The target is a phage tail assembly chaperone from Arsenophonus.

Target sequence: MAKFTLIPKPTFKANVLIPVAGKKEPEVVTFTFNHKAMSELETMREMPIDEFYQQIIADWAIEEPYHADNLKLLFDNYPPAASAISTTYYSELLGQREKNS

Starting nanobody, numbered sequentially along the chain: QVQLVESGGALVQPGGSLRLSCAASGFTNIIYTDSWYRQAPGKEREWVAAILSLGGWTSYEDSVKGRFTISRDDARNTVYLQMNSLKPEDTAVYYCARLGVNRNKPKLYWGQGTQVTVSS

Structure prediction before any mutation:
Amino acid sequence: MAKFTLIPKPTFKANVLIPVAGKKEPEVVTFTFNHKAMSELETMREMPIDEFYQQIIADWAIEEPYHADNLKLLFDNYPPAASAISTTYYSELLGQREKNS
Amino acid sequence: QVQLVESGGALVQPGGSLRLSCAASGFTNIIYTDSWYRQAPGKEREWVAAILSLGGWTSYEDSVKGRFTISRDDARNTVYLQMNSLKPEDTAVYYCARLGVNRNKPKLYWGQGTQVTVSS
């Protein structure tokens, strides 16, 4: 059991579900995200969207290396990826649950 | 049970407008992405537009930018697709989808679709 502290770990991992054209099941891609305090996220609202994603993503489990050009390539080739990443990031950062009965 | 139900599909003439609705029920998450996809006869289903429930961030496929607008009504738990300047190439079954994440378990839900036909 991890000890609760006021300073969180700098990163966390989460699974991002990316729908792919022509496939019935979406792909699951693990991302390593940077923890950002809510006050920091508020100031980031004004940055360009591509810089925002670069700030919240630390790494990914895709074979190609993580860097800005490859992130642009991901978004260009898989348009649903950007919103999927955002949803996953905020859901995990804020501790959201979905109940399915 | 969770459910997504599309409505508003119709036959319209080129240049016309149409608004699609997707009513969501049974979902308890407040952070999610709603998307519209479409599938034309003989083609793969393709992404059209998305909106994040938090903050209202939107994105669009290039061929619909400036013509289509995705929006949400939180009180009705409904997402809309306003389609203007419709072209025959927009003819498709339109699907609504919701992406939610529960404790690092993402899940994608689909509606049953609504037919849009653009023809003179």

All structures and binding effects here are computed predictions, not experimental measurements.

Design 1 changes threonine 33 to serine and asparagine 102 to serine, and is predicted to bind far more weakly than the starting baseline. The binder's Thr33 hydrogen bonds to target Ser83 and Thr87, while its Asn102 lies against target Arg97 and Glu98. The variant cannot be placed reliably, and neither mutation can be blamed alone.

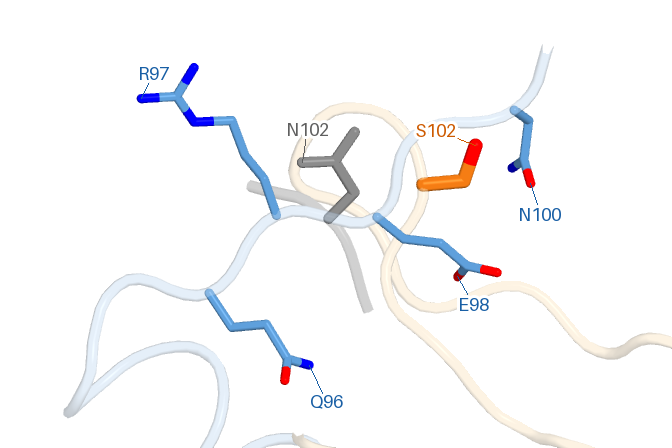
Asparagine 102 to serine, overlaid on the earlier pose, with the old side chain gray, the new one orange and target Gln96, Arg97, Glu98 and Asn100 blue. Dashes in these pictures mark polar contacts in a single prediction; some don't hold up in repeat predictions, and the text doesn't count them.

Design 2 mutates isoleucine 31 to valine in CDR1, and the predicted effect is strongly negative. Ile31 nestles among target Tyr90, Ser91, Leu94 and Gln96. Valine is a carbon shorter and may leave this patch underfilled in the present background, though there is no dependable structure to check.

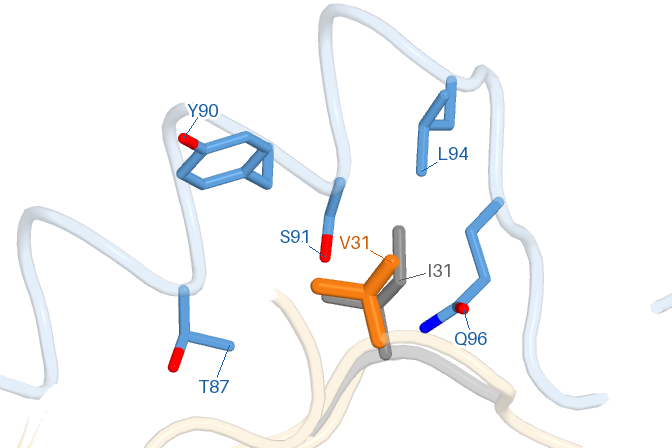
Isoleucine 31 to valine beside target Tyr90, Ser91, Leu94 and Gln96.

Design 3, glycine 55 to phenylalanine in CDR2, is predicted to stabilize the complex. Glycine makes no lasting contact, whereas the new ring rests against target Arg45 and Tyr90. Both are good partners for an aromatic group, which probably outweighs the lost contact between binder Leu108 and target Leu17. This becomes the baseline.

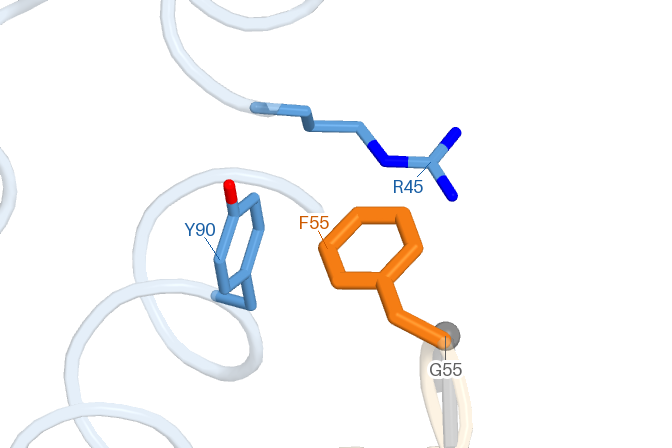
Glycine 55 to phenylalanine with target Arg45 and Tyr90.

Design 4 changes leucine 54 to tyrosine, also in CDR2, and is predicted to be very damaging. Leu54 leans on target Tyr90. No clear binding mode emerges with tyrosine, whose longer, rigid side chain may not fit the same space.

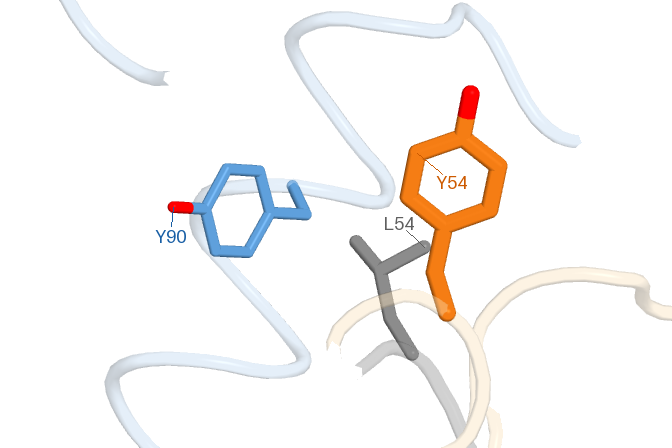
Leucine 54 to tyrosine near target Tyr90.

In design 5, leucine 99 to valine in CDR3 is predicted to destabilize the complex severely. Leu99 reaches target Leu17, Ala84 and Thr87. The variant's position is uncertain, but a shorter side chain that branches near the backbone plausibly cannot span this largely nonpolar patch.

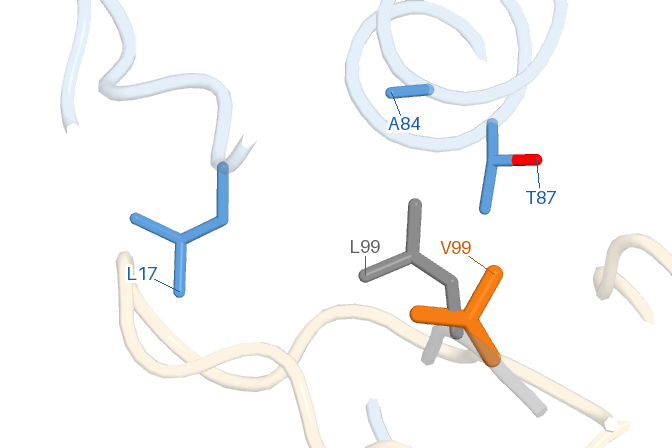
Leucine 99 to valine among target Leu17, Ala84 and Thr87.

Design 6, asparagine 29 to serine in CDR1, is predicted to bind much more weakly. Asn29 touches target Gln96 and Glu98 and hydrogen bonds to the latter's backbone. Serine may be too short to keep that bond, although its contacts cannot be established.

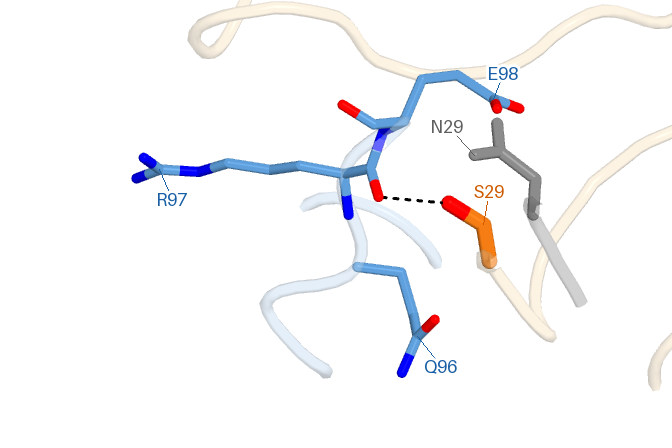
Asparagine 29 to serine beside target Gln96, Arg97 and Glu98.

Design 7 takes arginine 103 to glycine in CDR3, with a large negative predicted effect. Arg103 sits near the like charge of target Arg97, so the contacts do not explain why removing it hurts. The variant has no settled placement; perhaps glycine makes the loop too flexible.

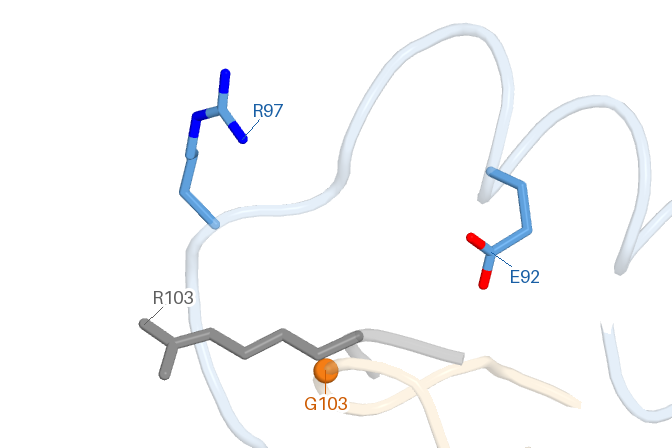
Arginine 103 to glycine with target Glu92 and Arg97.

Design 8 combines isoleucine 30 to tyrosine with isoleucine 31 to valine, and is predicted to bind more tightly. Ile30 offers only a backbone hydrogen bond to target Gln96, whereas Tyr30 lies against target Leu94. Val31 gives up Leu94, gains target Thr87 and keeps the other contacts of Ile31. Since valine alone is predicted to be very harmful in design 2, tyrosine may compensate by covering Leu94, though the binder now also has Phe55. Both mutations join the baseline.

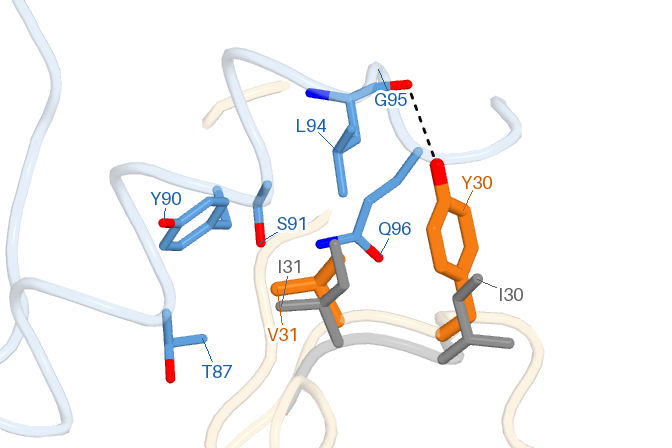
Isoleucine 30 to tyrosine and isoleucine 31 to valine with target Thr87, Tyr90, Ser91, Leu94 and Gln96.

Design 9, proline 106 to leucine in CDR3, is predicted to be highly damaging. Proline sits on target strand residues Asn15 and Leu17; leucine keeps Leu17 but trades Asn15 for target Thr88. Binder Tyr30 gains contact with target Gln96, but binder Val101 loses target Ser91 and Gln96, and binder Leu52 loses target Thr87. These scattered changes suggest that proline holds the loop in shape.

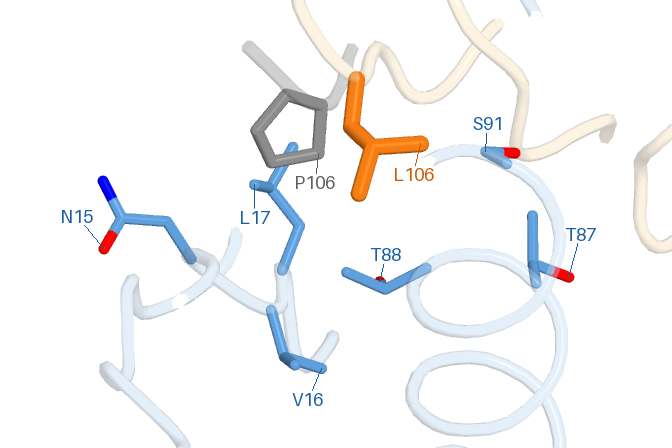
Proline 106 to leucine near target Asn15, Leu17 and Thr88.

Design 10 pairs tyrosine 30 to phenylalanine with leucine 54 to lysine, and the predicted effect is sharply negative. The original residues touch target Leu94 and Tyr90, respectively. One mutation removes a hydroxyl and the other brings charge to a hydrophobic contact. No trustworthy structure results, and their effects cannot be separated.

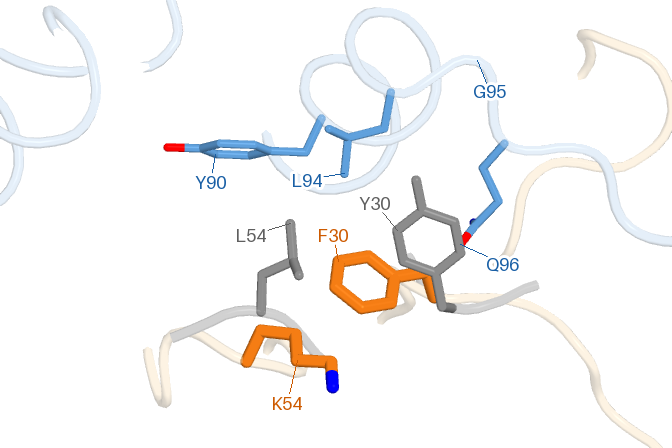
Tyrosine 30 to phenylalanine and leucine 54 to lysine with target Tyr90, Leu94 and Gln96.

With asparagine 104 to valine in CDR3, design 11 is predicted to bind far more weakly. Asn104 only grazes target Asn15 and Glu92 in the baseline, and the variant's placement is unresolved, so the contacts explain little. Valine may suit neither these polar neighbors nor the local backbone shape.

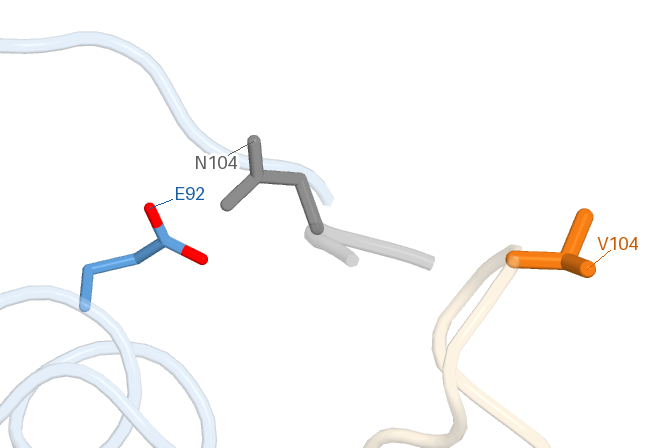
Asparagine 104 to valine, overlaid on the earlier pose, near target Glu92.

Design 12 changes proline 106 to arginine and is predicted to destabilize the complex greatly. A compact ring against target Asn15 and Leu17 gives way to a long, charged chain, and no reliable arrangement is found. As with leucine, the loss of proline's rigidity is a plausible cause.

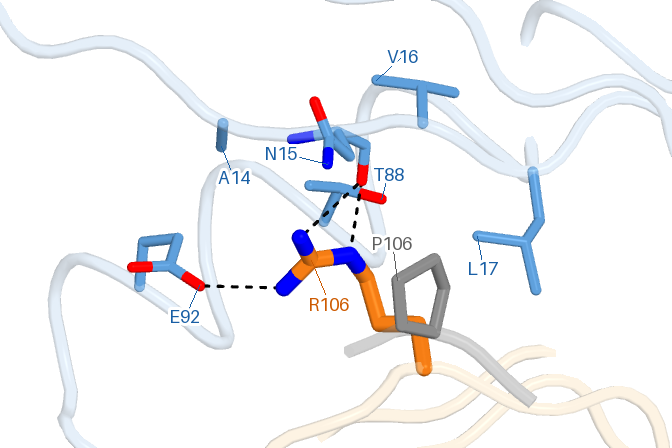
Proline 106 to arginine near target Asn15, Leu17, Thr88 and Glu92.

Design 13, phenylalanine 55 to tryptophan, is predicted to be harmful. Both rings meet target Arg45 and Tyr90, so the contacts do not account for the difference. The extra bulk brings no new partner, and the baseline keeps Phe55.

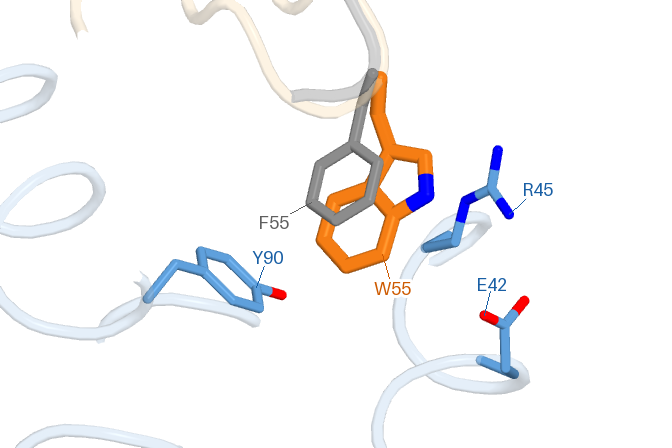
Phenylalanine 55 to tryptophan with target Glu42, Arg45 and Tyr90.

Design 14 mutates leucine 52 to phenylalanine in CDR2 and is predicted to be advantageous. The ring retains leucine's contacts with target Ser86 and Thr87 and extends to target Tyr90. Fuller coverage of this helix seems to outweigh the contact lost between binder Trp57 and target Arg45. The mutation is carried forward.

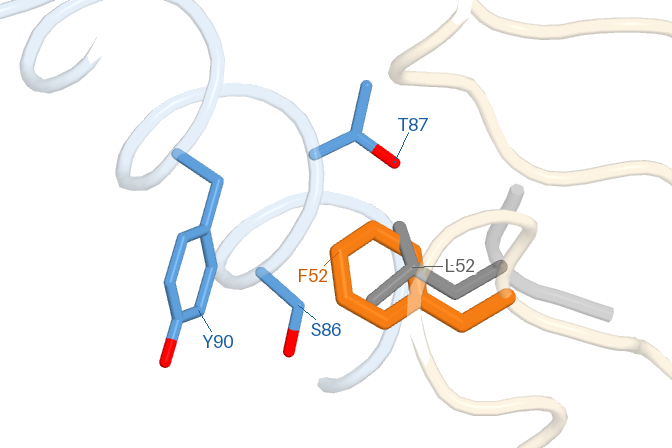
Leucine 52 to phenylalanine beside target Ser86, Thr87 and Tyr90.

Design 15 makes asparagine 29 to arginine and valine 31 to threonine mutations, and is predicted to bind more weakly. Arg29 replaces a hydrogen bond to target Glu98 with a salt bridge. Thr31 stays against target Thr87, Tyr90 and Ser91, but exchanges packing on target Gln96 for an added hydrogen bond. These polar bonds may not repay the cost of shedding water, though neither mutation is tested alone.

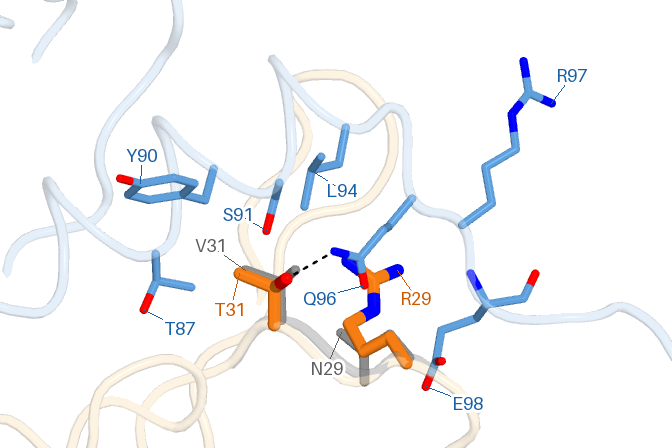
Asparagine 29 to arginine and valine 31 to threonine with target Tyr90, Gln96, Arg97 and Glu98.

Design 16, valine 31 to isoleucine plus asparagine 102 to arginine, is predicted to be tolerated, with essentially no change. Ile31 regains target Leu94 but leaves Thr87, and Arg102 turns a glancing contact with target Glu98 into a salt bridge. Meanwhile binder Tyr30 and Leu99 lose target Leu94 and Thr87, respectively. Gains and losses may cancel, and the baseline stands.

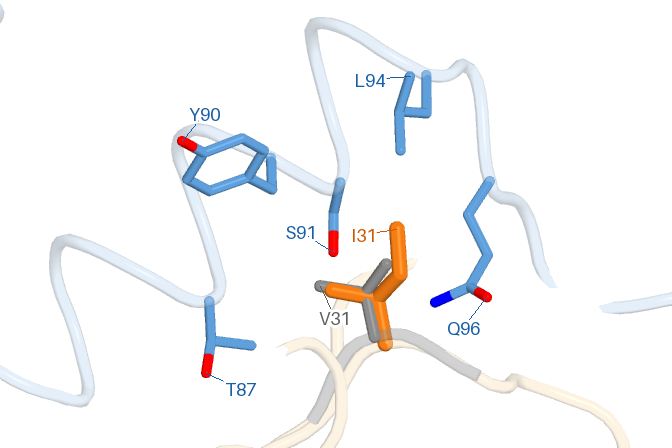
Valine 31 to isoleucine among target Thr87, Tyr90, Ser91, Leu94 and Gln96.

In design 17, glycine 100 to threonine in CDR3 is predicted to be helpful. Like glycine, threonine only brushes target Thr87. However, binder Val101 now packs against Thr87 and the backbone of binder Asn104 hydrogen bonds to target Asn15, while binder Thr33 loses its backbone bond to Thr87. The benefit may be indirect, with threonine restraining the loop. This mutation is kept.

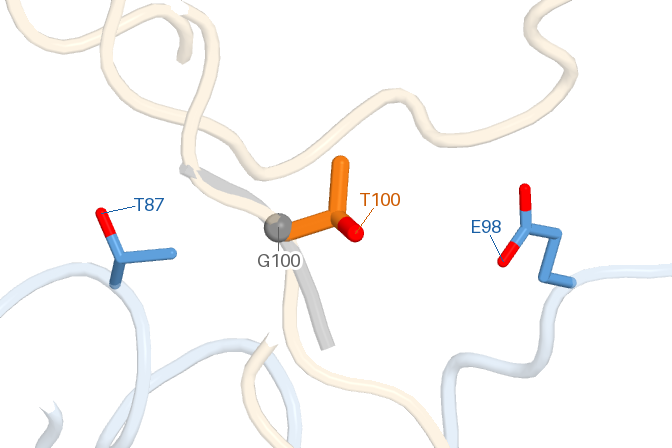
Glycine 100 to threonine near target Thr87 and Glu98.

Design 17 is the best overall, carrying Tyr30, Val31, Phe52, Phe55 and Thr100. Its interface is modelled with confidence, and it is predicted to bind far more tightly than the start.

Final sequence: QVQLVESGGALVQPGGSLRLSCAASGFTNYVYTDSWYRQAPGKEREWVAAIFSLFGWTSYEDSVKGRFTISRDDARNTVYLQMNSLKPEDTAVYYCARLTVNRNKPKLYWGQGTQVTVSS

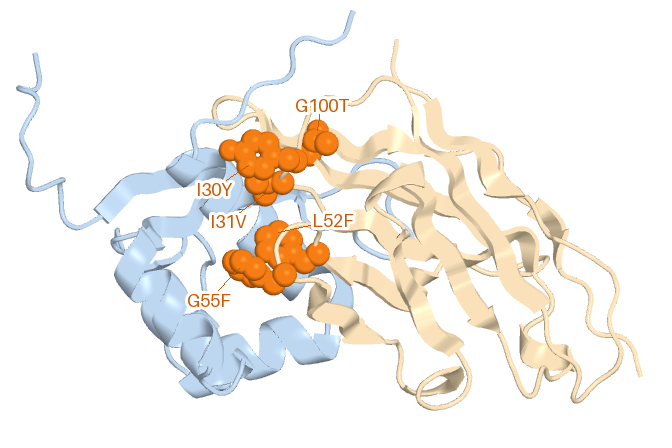
The final complex, with the target pale blue, the binder pale orange and side chains that differ from the start as orange spheres.

Against this target, the predictions favor closely fitted hydrophobic coverage of the helical face bearing Thr87, Tyr90 and Leu94. On the binder, that means phenylalanine at 52 and 55, leucine at 54 and 99, and tyrosine at 30 beside an aliphatic residue at 31. They also favor keeping binder Asn29, Thr33 and Asn104 at their polar contacts, along with Thr100, Arg103 and Pro106, which may shape CDR3.

Size needs matching at each site: the predictions disfavor tyrosine at 54, tryptophan at 55, valine at 99 and valine at 31 as a lone change to the start. They also argue against mutations likely to loosen CDR3, and the designs that add a salt bridge to target Glu98 show no net predicted gain.